Q: The target is an ArsR family transcriptional regulator from Haloterrigena.

Target sequence: MKAIRNRLFDALSSGQRRRILFTLLEREDLVNIDSPPDGVEDRHGAAVDRRHVHLPKLVDYGFIEWDRQANAVTRGSQFAEIEPMLRVVADNRELLPVTLE

Starting antibody Fv: VH: EVQLVESGGGLVQPGGSLRLSCAASGFTVSDYDMSWVRQAPGKGLEWVSLIRRKSDKTYYADSVKGRFTISRDNSKNTLYLQMNSLRAEDTAVYYCARELSIYLLYPEGVWGQGTLVTVSS VL: DIQMTQSPSSLSASVGDRVTITCQASQDILDDLNWYQQKPGKAPKLLIYDADSLQTGVPSRFSGSGSGTDFTFTISSLQPEDIATYYCQQDNSLPLTFGQGTKVEIK

Predicted complex (target, then binder):
Amino acid sequence: MKAIRNRLFDALSSGQRRRILFTLLEREDLVNIDSPPDGVEDRHGAAVDRRHVHLPKLVDYGFIEWDRQANAVTRGSQFAEIEPMLRVVADNRELLPVTLE
Amino acid sequence: EVQLVESGGGLVQPGGSLRLSCAASGFTVSDYDMSWVRQAPGKGLEWVSLIRRKSDKTYYADSVKGRFTISRDNSKNTLYLQMNSLRAEDTAVYYCARELSIYLLYPEGVWGQGTLVTVSS
Amino acid sequence: DIQMTQSPSSLSASVGDRVTITCQASQDILDDLNWYQQKPGKAPKLLIYDADSLQTGVPSRFSGSGSGTDFTFTISSLQPEDIATYYCQQDNSLPLTFGQGTKVEIK
């Protein structure tokens, strides 16, 4: 009924999930998703959280597909459904109508 | 190497004007949201203005609206802050900052060294 | 405008102590909270973004947590080089706003 809308709002509540989804607006895939940049120790950082929390949630919602062996993420079957809203959020995070402060 | 270098600070009388420059190297300035942030002597940080990546949209703190103008010259890879009708409360170190990109998994905050603006008689 | 309230305004601790700083937003900002370190005479340096994600090159003794309105910054074992003023900053909406800062000193 309103399941995809609720999933979208939950997905957007984390900056890491937002960054994954927003990057996919401009790219077909994200590679090396589990690998931090050279010279970064990320034992408790973003890559660990992505693998254990964020990627599984986005896969479950259908927003991404995650190839664990290739260490890569692509748009999922539901990405097209949420893409217009993602563009609105990305373009308008700074505007009063979005935040209504 | 990613770097921001501010210049143009100095001593100015109330009602005067200054233009600050922020030269960027190691990245294309129009690919990022860029800000000016100031810090009065012994005080905290105050955001002043932002120019949106890949557009001419600009935003200002209420304290500077109508007096300050942020701009960007893409051919020189340089950000500017035109400051008019300066007041004593505008006295601060002014920093140029590259804002965290929402399109990066590992965003980086980049700040210049700051340039001092002193507004006094 | 979103107001950011830090506590405490200053603190003094011994090397090796656990240090905790809190930040409260006047409204829900999700996890759009950054923590900066500023040493005297220097520009602020980003330590943590998205409330709990360490910036590249930042030691693991620094950590952050929270979402919504209540956020915590922790130094697990204070070192002499951690003498600085720490700021929280929200980037959920414009105007971008900072907490008033917390000055950390070694006793």
């Amino acid at each position: 009924m309103k399941a995809i809308r609720n999933r979208l709002f939950d997905a957007l509540s984390s900056g890491q999930r937002r960054r994954i989804l927003f990057t996919l607006l401009e790219r077909e895939d994200l590679v090396n998703i589990d690998s931090p940049p050279d010279g970064v120790e990320d034992r408790h950082g973003a890559a660990v959280d992505r693998r254990h929390v964020h990627l599984p949630k986005l896969v479950d919602y259908g927003f991404i597909e995650w190839d664990r062996q290739a260490n890569a993420v692509t748009r999922g079957s539901q990405f097209a459904e949420i893409e217009p809203m993602l563009r609105v959020v990305a373009d308008n995070r700074e505007l009063l109508p979005v935040t209504l402060e | 190497e990613v770097q921001l270098v501010e210049s143009g600070g100095g001593l100015v009388q109330p009602g005067g004007s200054l233009r600050l420059s922020c030269a960027a190297s190691g990245f294309t300035v129009s690919d990022y949201d860029m800000s000016w942030v100031r810090q009065a002597p012994g005080k905290g940080l105050e955001w002043v203005s932002l120019i949106r990546r890949k557009s001419d949209k600009t935003y200002y703190a209420d304290s500077v609206k109508g007096r300050f103008t942020i701009s960007r010259d893409n051919s020189k890879n340089t950000l500017y802050l035109q400051m008019n009708s300066l007041r004593a409360e505008d006295t601060a170190v002014y920093y140029c900052a590259r804002e965290l990109s929402i399109y990066l998994l590992y965003p980086e905050g980049v700040w210049g060294q700051g340039t001092l603006v002193t507004v006094s008689s | 405008d979103i107001q950011m309230t830090q506590s405490p305004s200053s603190l003094s601790a011994s090397v090796g102590d656990r240090v905790t700083i809190t930040c409260q937003a006047s409204q829900d900002i999700l996890d759009d909270l950054n923590w900066y370190q500023q040493k005297p005479g220097k520009a602020p340096k980003l330590l943590i973004y998205d409330a709990d994600s360490l910036q590249t090159g930042v030691p693991s003794r620094f950590s952050g947590s929270g979402s919504g309105t209540d956020f915590t910054f922790t130094i697990s074992s204070l070192q002499p080089e951690d003498i600085a003023t720490y700021y929280c900053q929200q980037d959920n909406s414009l105007p971008l706003t900072f907490g008033q800062g917390t000055k950390v000193e070694i006793k």

A: Every structure and outcome here is a prediction, not a laboratory measurement.

Q: Numbering each chain sequentially, what does heavy-chain p.Tyr106Ile/light-chain p.Leu30Glu do?

A: Computed binding goes down sharply, and the mutant has no reliable pose. Heavy-chain Tyr106 lies against target Pro36, Pro37 and Arg50 and hydrogen-bonds to that arginine, while light-chain Leu30 only grazes the target. Isoleucine has neither ring nor hydroxyl, a plausible cause, though the new glutamate may contribute.

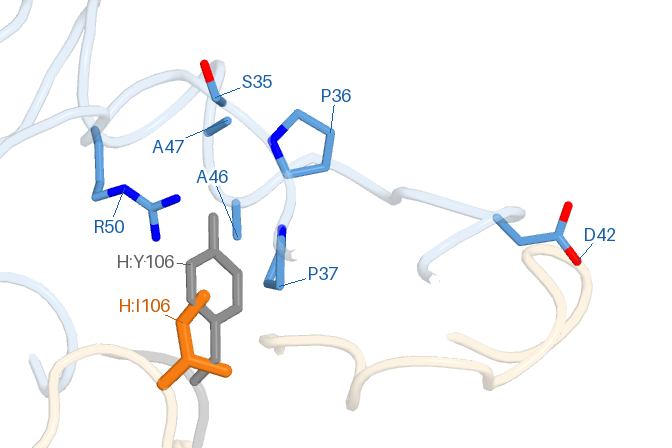
Heavy-chain p.Tyr106Ile near target Pro36, Pro37 and Arg50, with the old side chain gray, the new one orange and target residues blue. In every panel, a dashed line is a polar contact in that particular model; the text counts only contacts that most of the models share.

Q: What about light-chain p.Leu30Met/p.Leu96Tyr?

A: Computed binding goes up, making this the best design so far, and both mutations carry forward. In CDR-L1, flexible Met30 settles against target Ser13 and Arg18, which leucine only brushed. Light-chain position 96 has no lasting contact before or after. Heavy-chain Asp33 also gains a salt bridge to target Arg93. Methionine's reach may help, but its effect is not isolated.

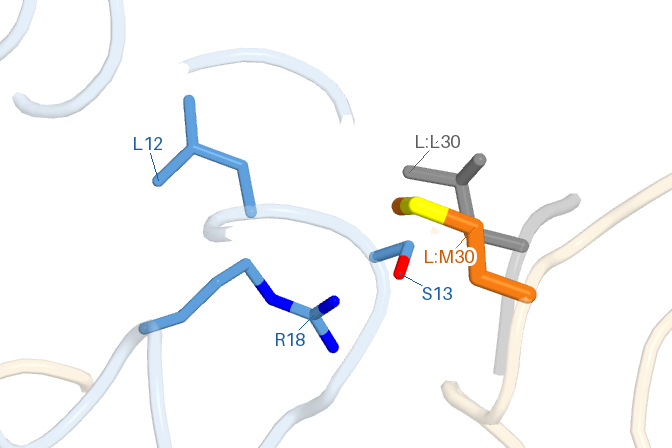
Light-chain p.Leu30Met beside target Leu12, Ser13 and Arg18.

Q: And light-chain p.Tyr49Phe/p.Leu54Gln?

A: Computed binding holds about level, so neither is kept. Light-chain Phe49, in the framework, rests more closely on target Arg19 than tyrosine did. Position 54 trades a glancing contact with target Val40 for one with His44, suggesting that it is peripheral.

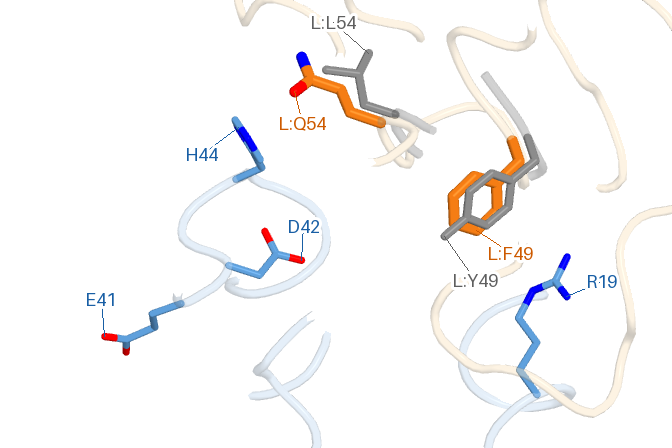
Light-chain p.Tyr49Phe/p.Leu54Gln with target Arg19, Glu41, Asp42 and His44.

Q: How does heavy-chain p.Pro107Arg/light-chain p.Tyr49Thr fare?

A: Computed binding goes far down, with no dependable pose, and the pair is dropped. Heavy-chain Pro107 sits against target Arg19, which light-chain Tyr49 also skims. The mutant puts a positive charge near that arginine and removes both rings. Repulsion, or losing proline's restraint on CDR-H3, could be responsible.

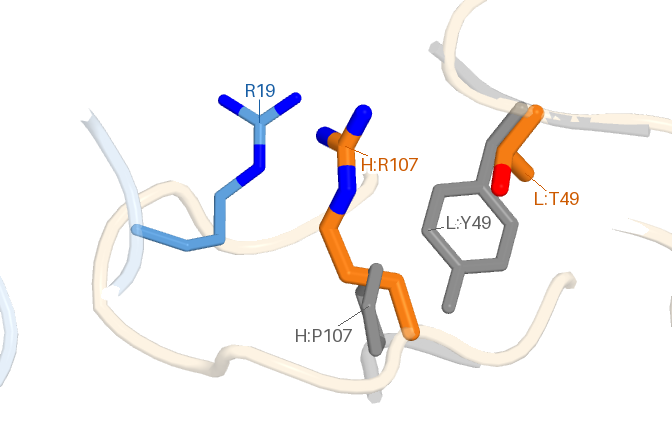
Heavy-chain p.Pro107Arg/light-chain p.Tyr49Thr around target Arg19.

Q: What happens with heavy-chain p.Leu104Val/p.Leu105Ile?

A: There is little change in computed binding, and the best design so far stands. Heavy-chain Val104 grazes target Arg19 and Thr23, as leucine did. Ile105 keeps the contact with target Ile20 but loses that with Arg19. These CDR-H3 positions seem to tolerate similar hydrophobic side chains.

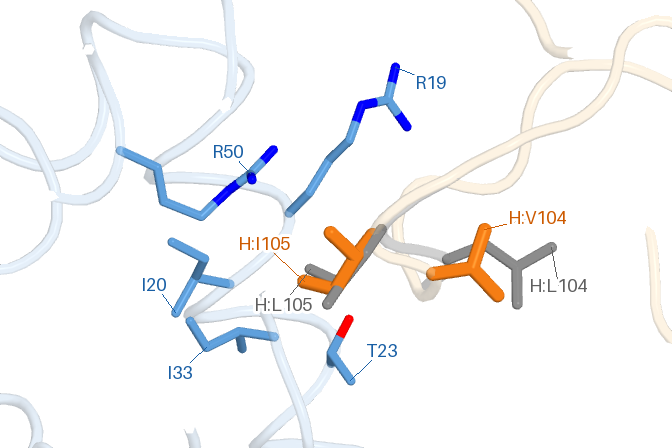
Heavy-chain p.Leu104Val/p.Leu105Ile near target Arg19, Ile20, Thr23 and Ile33.

Q: And heavy-chain p.Leu104Glu/p.Tyr106Met?

A: Computed binding goes down steeply, no trustworthy pose emerges, and neither is retained. Heavy-chain Leu104 has only marginal contacts, whereas Tyr106 covers target Pro36 and Pro37 and hydrogen-bonds to Arg50. As with isoleucine, hydrophobic bulk may be a poor substitute for a ring and hydroxyl, though the added charge is also a suspect.

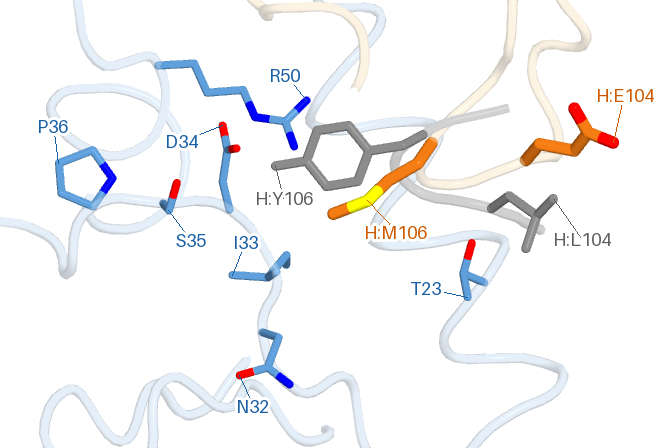
Heavy-chain p.Leu104Glu/p.Tyr106Met near target Thr23, Pro36 and Arg50.

Q: What comes of heavy-chain p.Tyr103Gly/p.Leu105Pro?

A: A large drop in computed binding rules the mutant out, and its pose is uncertain. Heavy-chain Tyr103 lies on target Phe22 and Glu26, with a backbone hydrogen bond to Thr23, while Leu105 meets target Arg19 and Ile20. Glycine removes the ring and proline constrains the backbone, so both packing and loop shape probably suffer.

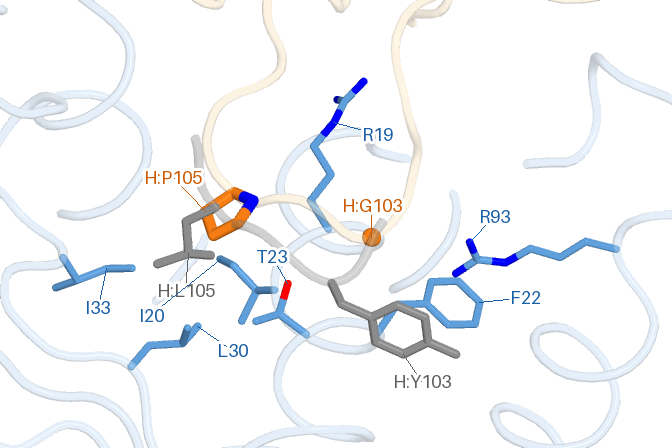
Heavy-chain p.Tyr103Gly/p.Leu105Pro near target Arg19, Ile20, Phe22 and Thr23.

Q: What about heavy-chain p.Pro107Glu/light-chain p.Asp32Tyr?

A: Computed binding again goes far down, leaving no credible pose, and both are discarded. The mutant gives up heavy-chain Pro107, against target Arg19, and light-chain Asp32, salt-bridged to target Arg18. Mutants with either charge at position 107 have now lost ground, hinting that the proline itself matters, although each carries a second mutation.

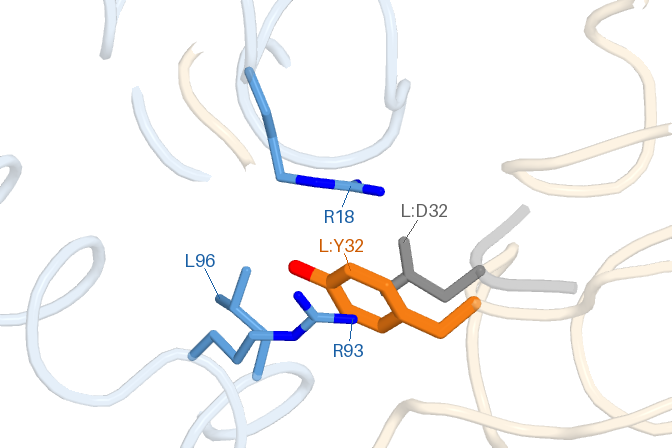
Light-chain p.Asp32Tyr with target Arg18, Arg93 and Leu96.

Q: And light-chain p.Asp28Asn/p.Asp32Trp?

A: Computed binding goes up sharply, and both join the best design so far. Light-chain Trp32 exchanges the salt bridge to target Arg18 for packing against Arg18 and Arg93, chemistry that suits a broad aromatic ring. Asn28 reaches target Pro97, where aspartate had no stable contact.

Light-chain Asp50 now pairs with target Arg18, perhaps compensating for the missing charge, and light-chain Met30 gains target Leu96. Heavy-chain Asp33 and Arg52 lose their salt bridges. The gain belongs to the pair, but it shows that aspartate is dispensable at position 32.

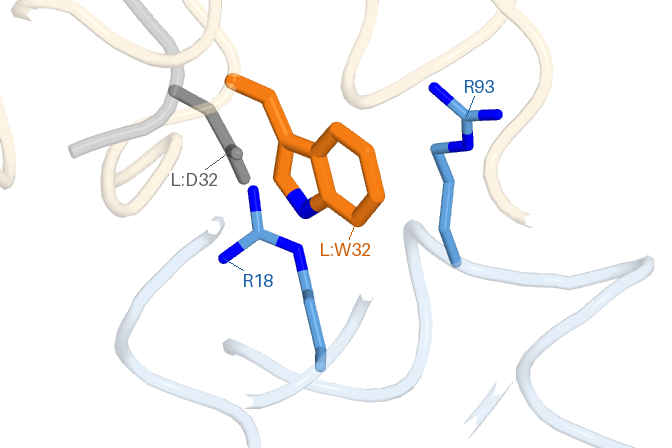
Light-chain p.Asp32Trp with target Arg18 and Arg93.

Q: How does heavy-chain p.Arg52Leu/light-chain p.Leu54Met compare?

A: Computed binding goes down, so the pair is set aside. Heavy-chain Arg52, in CDR-H2, now only brushes target Asp91, and leucine instead leans on target Glu94. Light-chain Met54 gains faint contacts with target Val40 and Glu41. Meanwhile, light-chain Met30 loses target Leu96 and Pro97, and light-chain Asp91 loses its salt bridge to target Arg93. Those indirect losses may outweigh the gains.

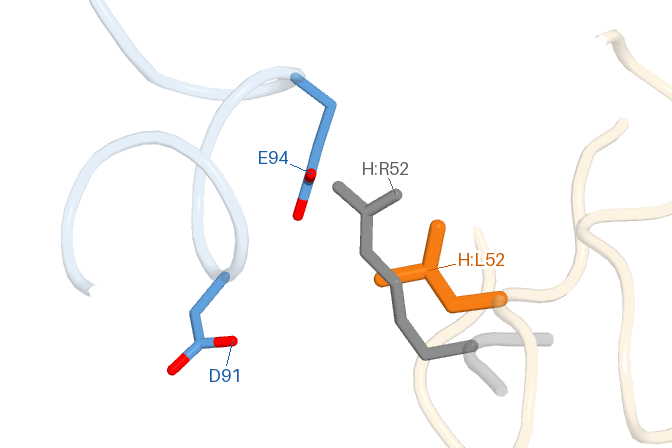
Heavy-chain p.Arg52Leu beside target Asp91 and Glu94.

Q: What does light-chain p.Met30Phe/p.Leu54Ser do?

A: It sends computed binding far down and is not kept. Light-chain Met30 touches target Ser13, Leu96, Pro97 and Leu100, but phenylalanine retains only Leu96. Ser54 adds mere glancing contacts, and heavy-chain Leu105 loses its packing. A rigid ring may fit this patch less well than methionine and shift the binder, though serine's part is unresolved.

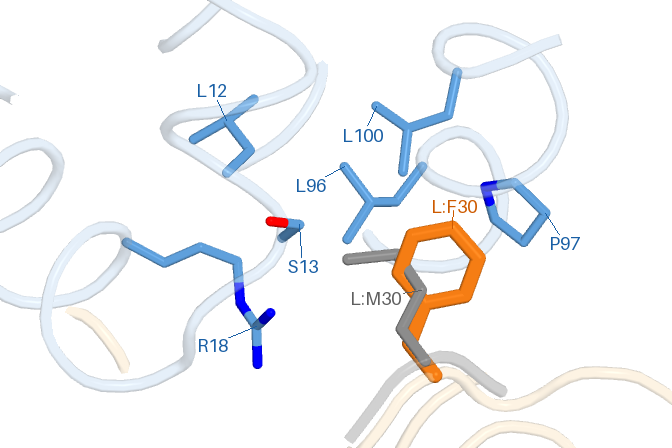
Light-chain p.Met30Phe among target Ser13, Leu96, Pro97 and Leu100.

Q: And heavy-chain p.Tyr103Gly/light-chain p.Trp32Asp?

A: Down goes computed binding, by a wide margin and without a reliable pose, so both aromatic residues stay. The mutant strips the heavy-chain ring from target Phe22 and Glu26, and the light-chain ring from target Arg18 and Arg93. Aspartate at 32 supported a pose in earlier designs, which casts suspicion on glycine without isolating it.

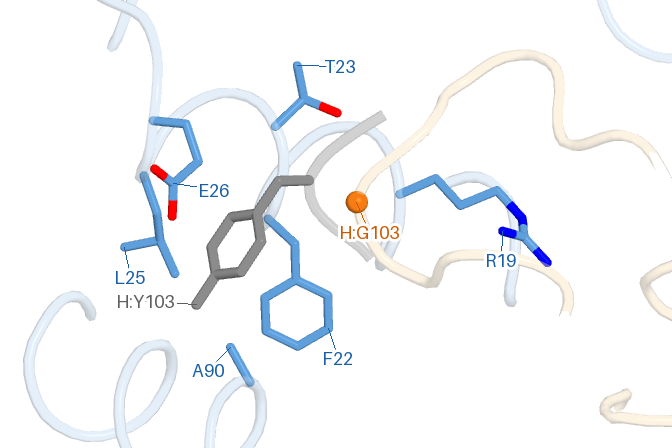
Heavy-chain p.Tyr103Gly near target Phe22, Thr23 and Glu26.

Q: What about heavy-chain p.Ile102Leu/p.Leu104Val?

A: Computed binding is essentially unchanged, and neither carries forward. Heavy-chain Leu102 keeps isoleucine's contacts with target Phe22 and Ala90 and adds Arg93. Val104 makes a backbone hydrogen bond to target Thr23, where leucine had only light contact. Conservative swaps again appear tolerated, but the extra contacts bring no clear benefit.

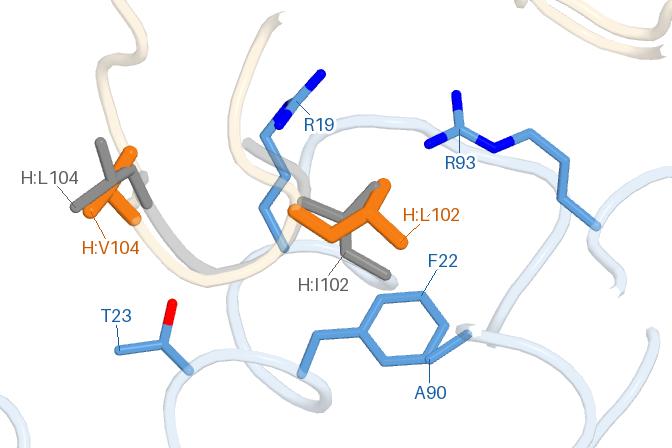
Heavy-chain p.Ile102Leu/p.Leu104Val with target Phe22, Thr23, Ala90 and Arg93.

Q: What happens with heavy-chain p.Arg52Glu/p.Leu105Gln?

A: Computed binding goes down, leaving the best design so far in place. Heavy-chain Glu52 loses even arginine's faint contact. Gln105 hydrogen-bonds to the backbone of target Ile33 but gives up packing on Arg19, Ile20 and Leu30, and light-chain Asp50 loses its salt bridge to target Arg18. A polar amide probably suits this largely hydrophobic patch poorly, though the glutamate may share the blame.

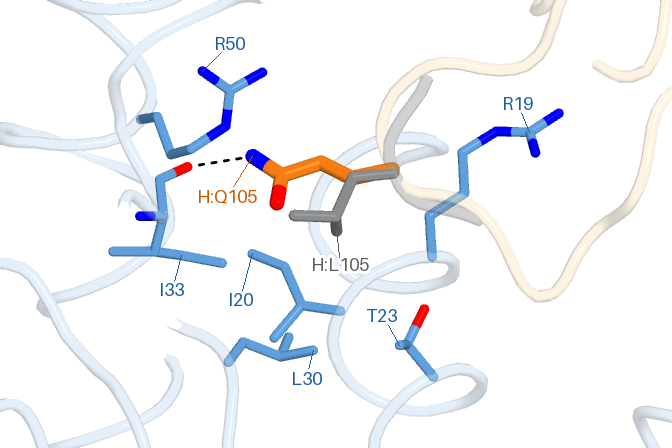
Heavy-chain p.Leu105Gln near target Arg19, Ile20, Leu30 and Ile33.

Q: And light-chain p.Asp31Glu/p.Asp50Tyr?

A: Computed binding goes down heavily, the pose becomes unreliable, and both are rejected. Light-chain Asp31 hydrogen-bonds to the backbone of target Gly15 and pairs with Arg18. Light-chain Asp50 sits against target Gly15 and bridges Arg18 and Arg19. Glutamate keeps the charge but lengthens the reach, while tyrosine removes charge and adds bulk, so either could disrupt this network.

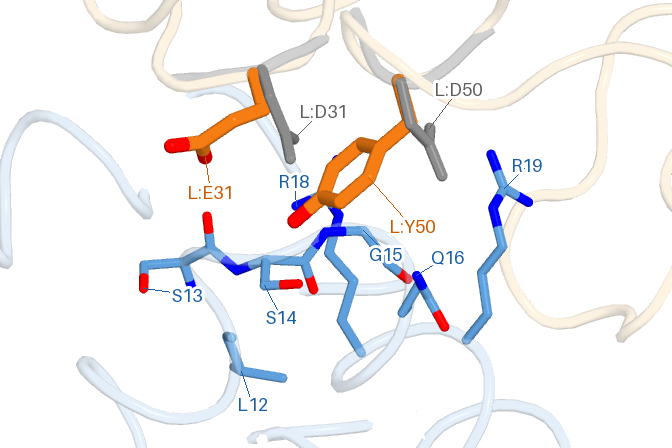
Light-chain p.Asp31Glu/p.Asp50Tyr, overlaid on the earlier design's pose, near target Gly15, Arg18 and Arg19.

Q: Which design comes out best overall?

A: The one carrying light-chain p.Asp28Asn/p.Leu30Met/p.Asp32Trp/p.Leu96Tyr, with the heavy chain unchanged. Its computed binding is far above the starting design's, and its interface is predicted with moderate confidence.

Final sequence: VH: EVQLVESGGGLVQPGGSLRLSCAASGFTVSDYDMSWVRQAPGKGLEWVSLIRRKSDKTYYADSVKGRFTISRDNSKNTLYLQMNSLRAEDTAVYYCARELSIYLLYPEGVWGQGTLVTVSS VL: DIQMTQSPSSLSASVGDRVTITCQASQNIMDWLNWYQQKPGKAPKLLIYDADSLQTGVPSRFSGSGSGTDFTFTISSLQPEDIATYYCQQDNSLPYTFGQGTKVEIK

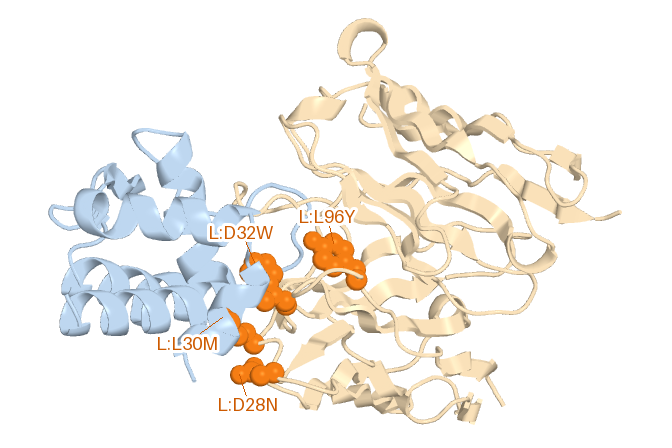
The whole final complex, with the target pale blue, the binder pale orange and side chains that differ from the start as orange spheres.

Q: What does this target want from a binder?

A: The predictions favor short acidic side chains at light-chain 31 and 50, facing target Arg18 and Arg19, and tryptophan at light-chain 32, against target Arg18 and Arg93. They also favor flexible, hydrophobic methionine at light-chain 30, by target Leu96, Pro97 and Leu100, with neutral Asn28 alongside. Light-chain Asp91 and heavy-chain Arg53 supply further salt bridges, to target Arg93 and Glu26 respectively.

In heavy-chain CDR-H3, they favor Tyr103 on target Phe22, Tyr106 by target Pro36, Pro37 and Arg50, Pro107 against target Arg19, and branched hydrophobic residues at 102, 104 and 105.

Because the mutations come in pairs, the cautions are inferences. The predictions argue against removing those tyrosine rings, putting charge at heavy-chain 104 or 107, placing proline or glutamine at heavy-chain 105, replacing heavy-chain Arg52, using phenylalanine at light-chain 30, or enlarging the light-chain aspartates beside target Gly15.